Q: What surface of the target does the binder cover? The target is a bacterial CdiA-CT RNase A domain-containing protein from Acidobacteriota, and the binder is a nanobody.

Target: MRLLRRFTLFATLALMLASCSAPPEQRTSPTPLTRESATLRDLSQDEAAGGHTLRKHVGRTDDDLRQRLARERNISAASTYTDRPTAEQAVGAALQQDRSQITAWLNRSGGHPNLVLDYHAPQPVGRTLRRGASTPEPCNQATIVLKYDGASDYHVLTSYPECR

Starting nanobody: QVQLVESVGGLVQPGDSLRLSCAASGPTFNKYNMAWFRQVPGKEREFVSHISIKGSTNYADSVEGRFTISRDSAKRTVYLQMNTLAPEDTAAYYCAAQYAWVLNIYSAEVYVSWGQGTLVTVSS

Predicted complex (target, then binder):
């Protein structure tokens, strides 16, 4: 039996009538957080399983790309993701986008040839040096290759920017 | 997905010719680049030849001028004409398909469908 309960009734009534004074807020882009993929892919686990995205296709210099073209006569381009966070975001987004295709592939009867995914990012994820070009070009498209490991398991065998 | 079946291979003499075919089942033949790979036991699969959906061809150096790849969209079939066969051409030959948008044609890892393989033996 305390007098404090009567004061709460008056405060509640006053707040209901005065709640239309929100400050003006600028309309922001639909969501800066949507640029972050829902799930980043930890590519170091894929590398441990036999993948080669991190060592071949992440953070390579322009000279690395030129040397690769000179060394490997059987490739038409050499490419790199800008950095590891960019690669993990792009691969994570691709795996989420194509979940139904991946599930169908895991559940198929017979053999499991590699699954090849095409991902289009809203902004460049790296760059590609075509054979005969003088400078790499920014690239917002990526190839992701999945290898089946048995028992409904897989790993990312390789991924790289690939523009056409 | 596309399914691939190679013709029966064979045992031939050096200098002979042999033609392989690869039949594709499914409605999407015109969406795939097609290739032949070969494998000698104990080695990795080796690129032999490639043909794009537009008919552009590429060959491994070891077979260029001797082998010819072609495709027939109406029959949904890919062919490998192998001329002037030598003992070093002895291998299991595989037909393979990749999506036409893939730029890397040489690496087996970017091919999404494979035939069961067919043995070609060139006697020594």
């Amino acid at each position: 039996m305390r007098l404090l309960r009567r004061f709460t009734l008056f405060a509640t009534l006053a707040l209901m009538l005065a709640s239309c004074s929100a400050p003006p807020e600028q309309r922001t882009s639909p969501t800066p957080l949507t640029r972050e993929s829902a799930t980043l892919r930890d590519l170091s686990q894929d590398e441990a399983a036999g993948g080669h995205t991190l060592r071949k296709h992440v953070g390579r210099t322009d000279d690395d790309l030129r040397q690769r073209l000179a060394r490997e006569r059987n490739i038409s381009a050499a490419s790199t993701y800008t950095d590891r966070p960019t690669a993990e975001q792009a691969v994570g987004a691709a795996l989420q986008q194509d979940r139904s295709q991946i599930t169908a592939w895991l559940n198929r009867s017979g053999g499991h040839p590699n699954l090849v995914l095409d991902y289009h990012a809203p902004q460049p994820v790296g760059r590609t040096l075509r054979r005969g070009a003088s400078t790499p070009e920014p690239c917002n498209q990526a190839t992701i290759v999945l290898k089946y490991d048995g028992a409904s398991d897989y790993h990312v065998l390789t991924s790289y920017p690939e523009c056409r | 997905q596309v399914q691939l079946v190679e013709s029966v291979g064979g045992l031939v003499q050096p200098g002979d010719s042999l033609r392989l075919s690869c039949a594709a089942s499914g409605p999407t033949f015109n969406k795939y680049n097609m290739a032949w790979f070969r494998q000698v036991p104990g080695k990795e699969r080796e690129f032999v030849s490639h043909i794009s959906i537009k008919g552009s061809t590429n060959y491994a150096d070891s077979v260029e001028g001797r082998f010819t790849i072609s495709r027939d969209s109406a029959k949904r079939t890919v062919y490998l004409q192998m001329n002037t066969l030598a003992p070093e051409d002895t291998a299991a030959y595989y037909c393979a398909a990749q999506y036409a948008w893939v730029l890397n044609i040489y690496s087996a890892e970017v091919y999404v469908s494979w035939g069961q393989g067919t043995l070609v033996t060139v006697s020594s």

A: It covers strands bearing the target's Val116, Leu117, Asp118, Leu157 and Glu162, along with loop residues such as Asn74, Asn114 and Arg164, mostly using its CDR3 loop. Numbering runs sequentially along each chain, without an antibody scheme. All structures and binding changes here are computed by a model, and none is measured in the lab.

Q: The first step is W101Y+V112W. In CDR3, Trp101 lies against the target's Val116, Leu117, Asp118 and Arg164, with a backbone hydrogen bond to Arg164, while Val112 rests on Val116. What happens?

A: The pair is predicted to be very damaging, and the model cannot place the binder reliably. Tyrosine may cover too little of the patch, or tryptophan may crowd Val116, but the effects cannot be separated. The starting design remains the running best.

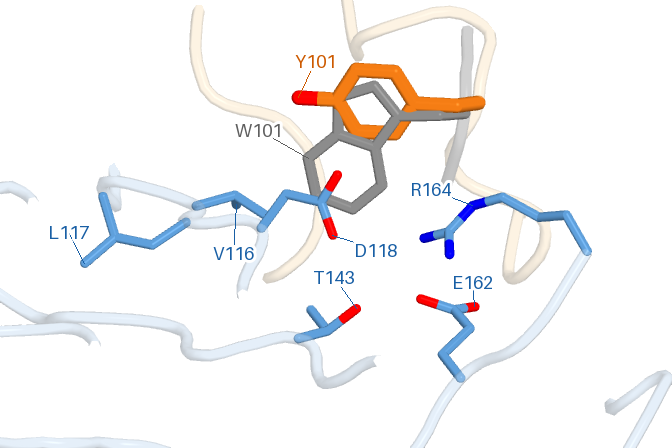
W101Y is overlaid on the earlier pose, old side chain gray and new orange, with target residues including Val116, Asp118 and Arg164 in blue. These views use one predicted model apiece and draw its polar contacts as dashes; a bond that most other predictions lack is treated as absent in the text.

Q: What about Y99N+Y111E? The binder's Tyr99 grazes the target's Gln101 and Val116, and its Tyr111 grazes Pro113 and Asn114.

A: This is far less likely to bind, by the model, and yields no dependable pose. Such light contacts hardly explain the loss, though either ring might support the shape of CDR3.

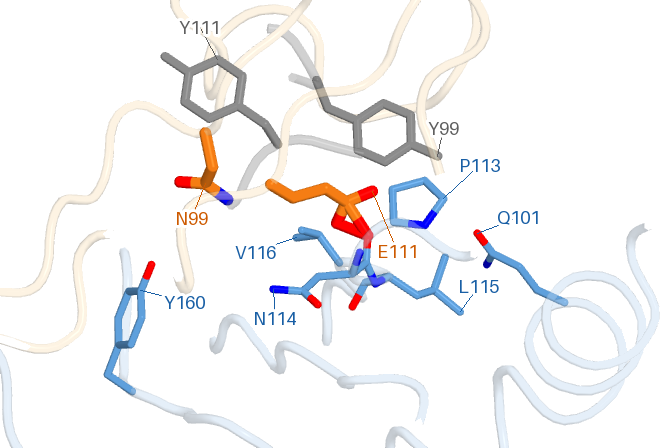
Y99N and Y111E are shown with the target's Gln101, Pro113, Asn114 and Val116.

Q: Next is L103R+V112E. The binder's Leu103 sits against the target's Glu162 and Arg164, its backbone bonding to Glu162, and Val112 meets Val116. How do charges fare?

A: They are predicted to impair binding severely, leaving the pose uncertain. Glutamate may be a poor neighbor for the target's nonpolar Val116, and arginine may repel Arg164, but neither edit is isolated.

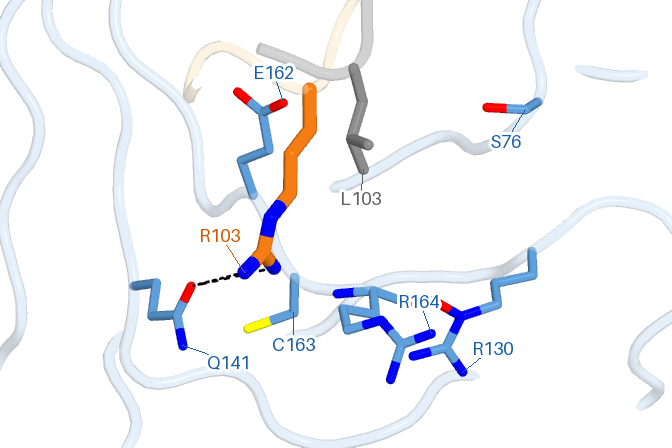
L103R appears beside the target's Arg130, Glu162 and Arg164.

Q: And W101Y+Y111F, changing the ring on the target's Val116 and Arg164 and the ring skimming Pro113 and Asn114?

A: In the model it scores far below the running best, with no trustworthy placement. Both pairs containing W101Y fare badly, which casts suspicion on that edit without proving it responsible.

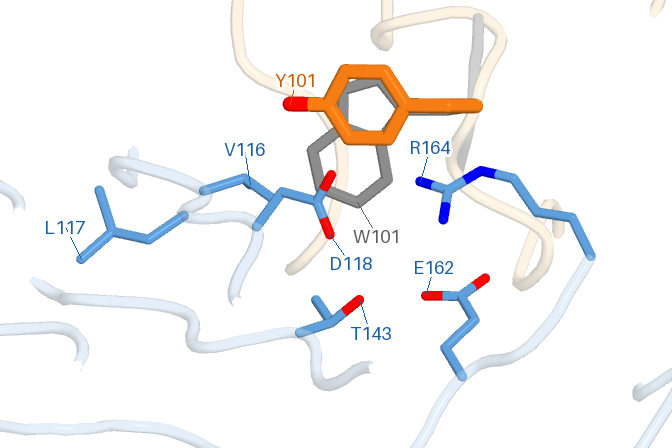
W101Y is shown among the target's Val116, Leu117, Asp118 and Arg164.

Q: What does Y111E do alone, given that the tyrosine only brushes the target's Pro113 and Asn114?

A: It is predicted to bind far worse, and no clear pose emerges. This edit could therefore account for the earlier loss with Y99N. Perhaps CDR3 needs a ring here to hold its shape, or cannot accommodate the charge.

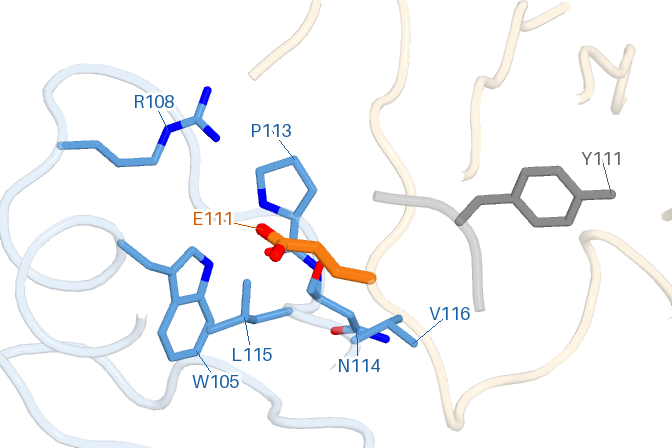
Y111E is laid onto the earlier pose near the target's Arg108, Pro113 and Asn114.

Q: How about V112N, at the valine resting on the target's Val116?

A: The edit is predicted to be damaging. Asn112 only skims the target's Pro113, Asn114 and Val116, although the binder's Tyr106 gains contact with Ile75. A polar amide probably replaces the valine-to-valine packing poorly.

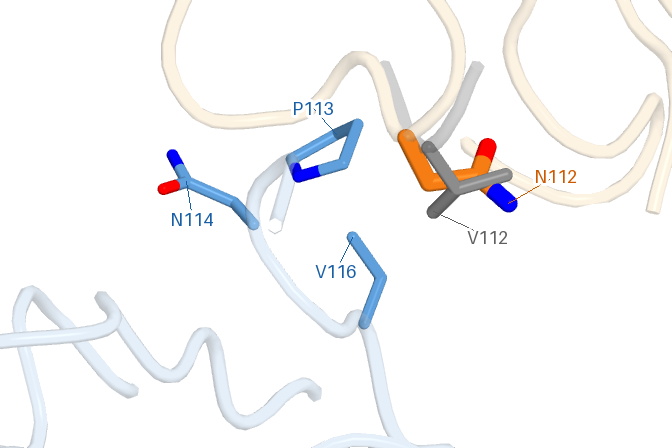
V112N is shown with the target's Pro113, Asn114 and Val116.

Q: The binder's Glu109 leans on the target's Leu157 and hydrogen bonds through its backbone to Asn114. What follows from E109Q?

A: Predicted binding is greatly impaired, and the model settles on no pose. Glutamine has nearly the same size and could offer the same backbone bond, so the negative charge may matter, though the contacts reveal no salt bridge to explain why.

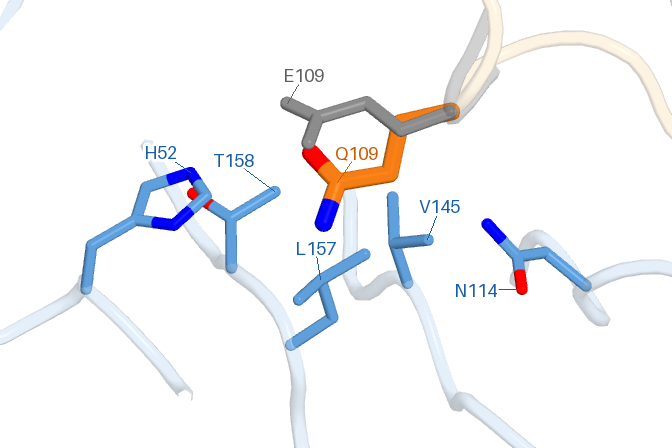
E109Q is overlaid on the earlier pose near the target's His52, Asn114 and Leu157.

Q: Then comes W101S+Y106S, replacing the tryptophan on the target's Val116 patch and the tyrosine against its Asn74. What is the result?

A: The design is much less likely to bind, by the model, and cannot be positioned with confidence. Two small serines presumably give up too much packing surface, though their separate shares are unknown.

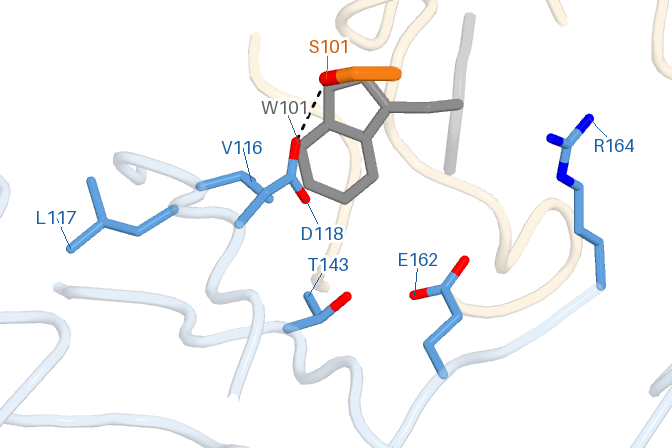
W101S appears with the target's Val116, Leu117, Asp118 and Arg164.

Q: What of V102G+E109G? The binder's Val102 lightly touches the target's Val116 and Glu162, and Glu109 meets Asn114 and Leu157.

A: This pair is predicted to bind much worse, with no reliable pose, so the starting design still stands. Losing the glutamate may be enough, and two glycines could also loosen the loop.

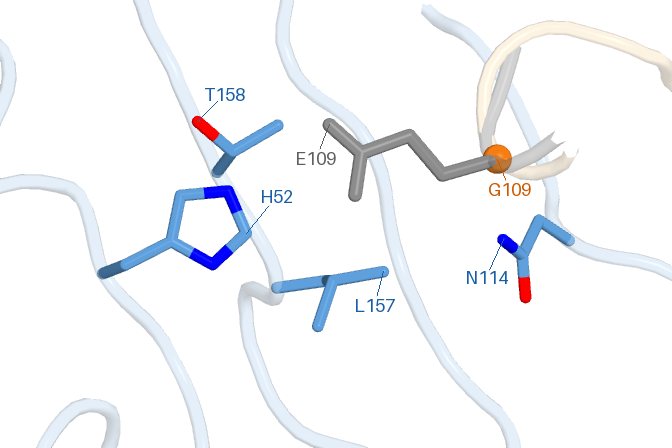
E109G is laid onto the earlier pose beside the target's His52, Asn114 and Leu157.

Q: And Y111F alone, removing the hydroxyl from the ring that grazes the target's Pro113 and Asn114?

A: It is predicted to be advantageous and becomes the running best. Phe111 merely brushes Asn114, but elsewhere the binder's Leu103 gains a backbone hydrogen bond to the target's Ser76, and Tyr106 settles against Ile75 and Ser76. The benefit looks indirect: keeping the ring without its hydroxyl may let CDR3 seat differently. It also points more firmly to W101Y as the problem in their earlier pairing.

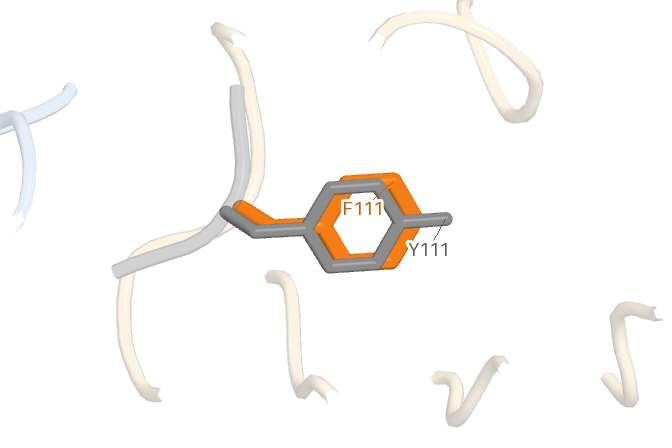
Y111F is shown with no target residue close enough to draw.

Q: Building on that, what does L103Q+N104Q do? The binder's Leu103 contacts the target's Glu162 and Arg164, with backbone bonds to Ser76 and Glu162. Its Asn104 now only skims Ser76, Tyr160 and Glu162.

A: The pair is predicted to improve binding, and both edits carry forward. Gln103 keeps the leucine's contacts and adds hydrogen bonds to the target's Arg130 and the backbone of Cys163. Gln104 lies against Tyr160 and makes a backbone bond to Glu162. Glutamine's reach and amide seem suited to this polar patch, but this step cannot assign the credit.

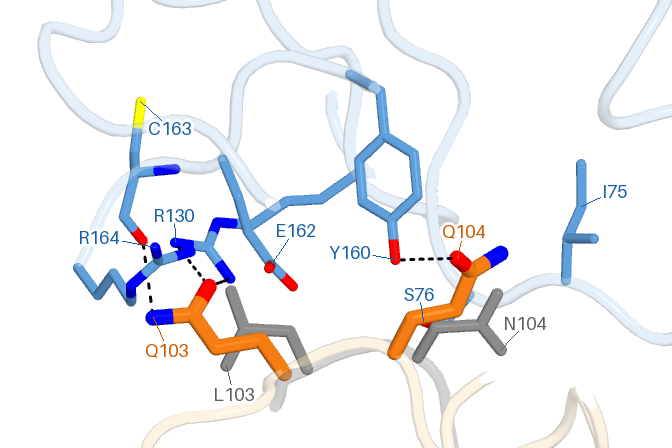
L103Q and N104Q appear with the target's Ser76, Arg130, Tyr160, Glu162 and Cys163.

Q: Next is Q104G+F111Y, removing the side chain on the target's Tyr160 and restoring the hydroxyl near Asn114. How does it compare?

A: It scores below the running best in the model. Gly104 has only faint contact with Ser76 and Glu162, Tyr111 still grazes Asn114, and the binder's Gln103 loses its backbone bond to Ser76. Lost packing and the reversal of a favorable edit may both contribute.

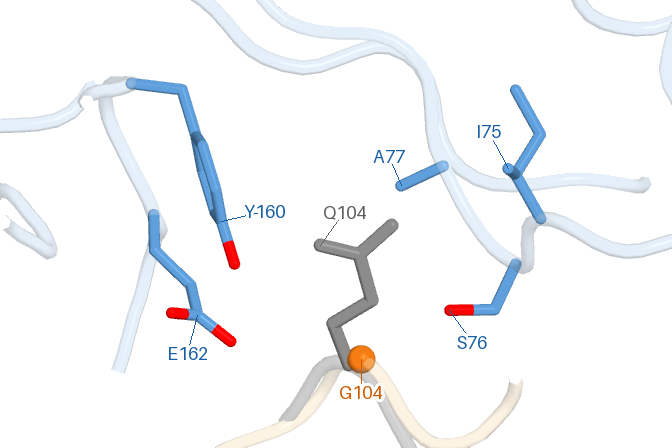
Q104G is shown near the target's Ser76, Tyr160 and Glu162.

Q: What about K31T+S107L? Lys31, in CDR1, has no consistent target contact, while Ser107 in CDR3 just reaches the target's Asn74.

A: This design is predicted to bind better and takes over as the running best. Leu107 nestles against Asn74 and Ile75, while Thr31 still lacks a steady contact. The binder's Gln104 loses its backbone bond to Glu162, and Tyr106 its packing against Ser76. Leucine's added nonpolar surface is a plausible cause of the gain, though it is not tested alone.

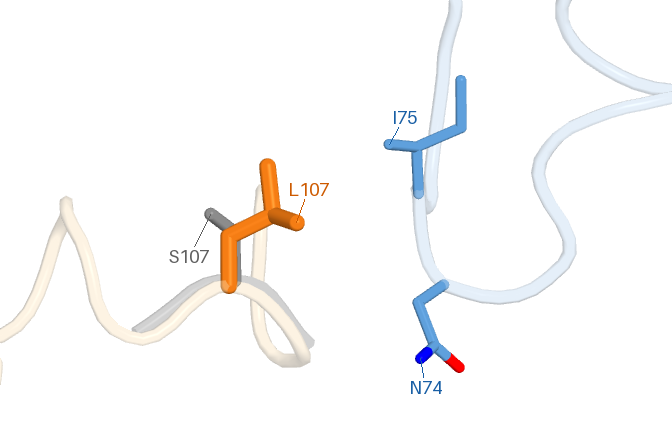
S107L appears beside the target's Asn74 and Ile75.

Q: How does E109L fare, putting a nonpolar side chain where glutamate meets the target's Leu157 and Asn114?

A: It is predicted to be severely damaging, with no credible pose. Leucine might seem a natural partner for Leu157, but as with glutamine, the result suggests that the carboxylate supplies something beyond packing.

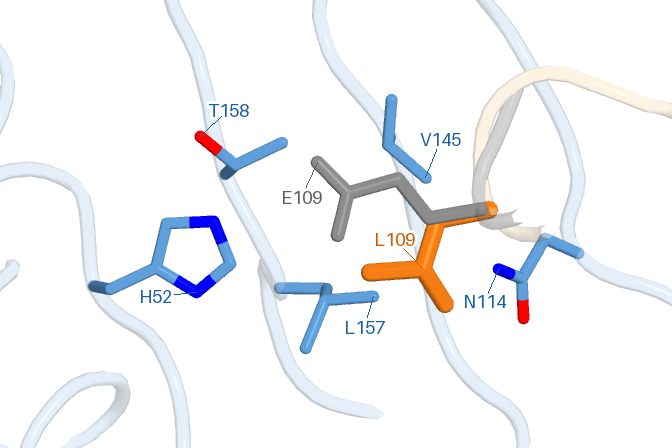
E109L is overlaid on the earlier pose near the target's His52, Val145 and Leu157.

Q: And E109N+F111Y, changing that same glutamate and the phenylalanine brushing the target's Asn114?

A: By the model, binding is far less likely, and the placement is unresolved. Tyrosine at 111 allows a pose in earlier designs, so the shorter, neutral Asn109 is the stronger suspect.

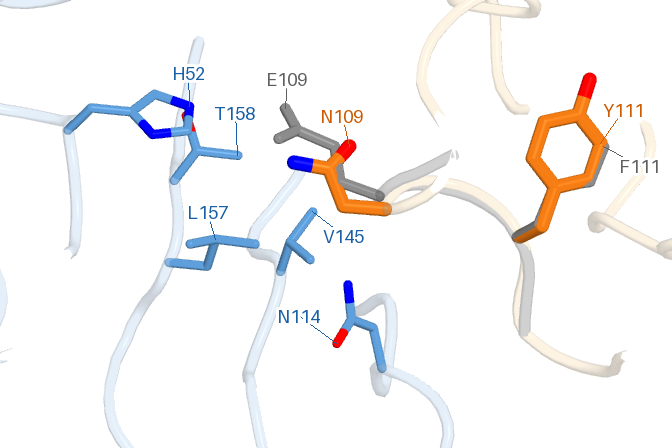
E109N and F111Y are laid onto the earlier pose with the target's His52, Asn114 and Leu157.

Q: What happens with Q103L? The binder's Gln103 now rests on the target's Glu162, bonds through its backbone to Ser76 and Glu162, and hydrogen bonds to the backbone of Cys163.

A: The reversal is predicted to be tolerated, scoring about level, and the running best keeps glutamine. Leu103 retains both backbone bonds and trades the Cys163 bond for packing against Ala77 and Arg130, which may compensate. This hints that N104Q matters more in their earlier pairing, although the surrounding design has changed.

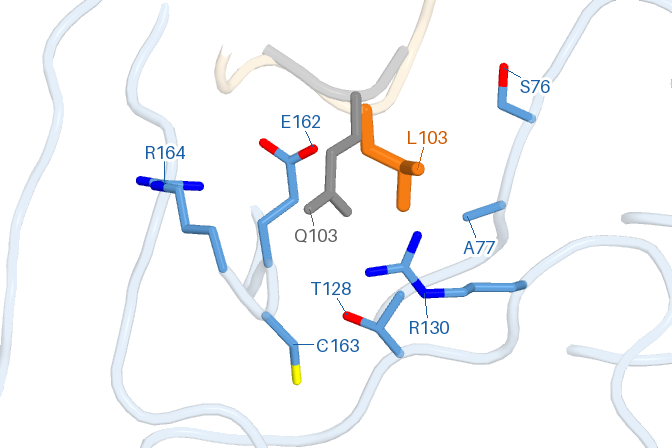
Q103L is shown with the target's Ser76, Ala77, Arg130 and Glu162.

Q: And Q104G alone? The binder's Gln104 currently lies on the target's Tyr160 and hydrogen bonds to the backbones of Ser76 and Ala77.

A: It is predicted to impair binding and is not kept. Backbone-to-backbone bonds form from the binder's Gly104 to Ser76 and from its Tyr106 to Asn74, but the Tyr160 contact disappears, as does Gln103's packing against Glu162. The new bonds apparently cannot replace a side chain that spans two parts of the target.

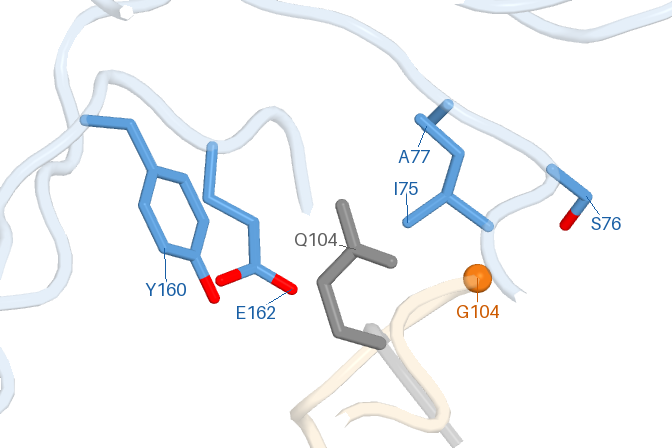
Q104G appears beside the target's Ser76, Ala77 and Tyr160.

Q: Which design comes out best overall?

A: The one carrying K31T+L103Q+N104Q+S107L+Y111F, which is predicted to bind far better than the start, with a confidently modelled interface.

Its sequence: QVQLVESVGGLVQPGDSLRLSCAASGPTFNTYNMAWFRQVPGKEREFVSHISIKGSTNYADSVEGRFTISRDSAKRTVYLQMNTLAPEDTAAYYCAAQYAWVQQIYLAEVFVSWGQGTLVTVSS

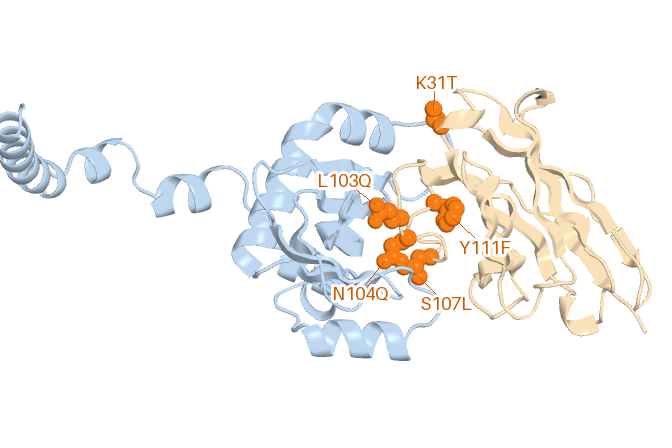
The whole final complex shows the target in pale blue and the binder in pale orange, with side chains that differ from the start as orange spheres.

Q: So what does this target want from a binder?

A: The predictions favor an interface carried by CDR3. On one side, they favor the broad ring of Trp101 across the target's Val116, Leu117, Asp118 and Arg164, though it is only ever changed in pairs. They also favor a small nonpolar Val112 against Val116, and Glu109 beside Asn114 and Leu157. Binder position 111 does best with phenylalanine among the residues tried, despite scant contact.

On the other side, they favor the binder's bulky Tyr106 and Leu107 against the target's Asn74 and Ile75, and a long polar Gln104 linking Tyr160 with the Ser76 and Ala77 backbones. Binder position 103 accepts glutamine or leucine, both keeping backbone bonds to Ser76 and Glu162. The framework's Asp61 adds a salt bridge to the target's Arg73, which no edit probes.

The predictions argue against replacing the binder's Glu109, putting glutamate at 111, making 112 polar or cutting 104 to glycine, and probably against shrinking Trp101.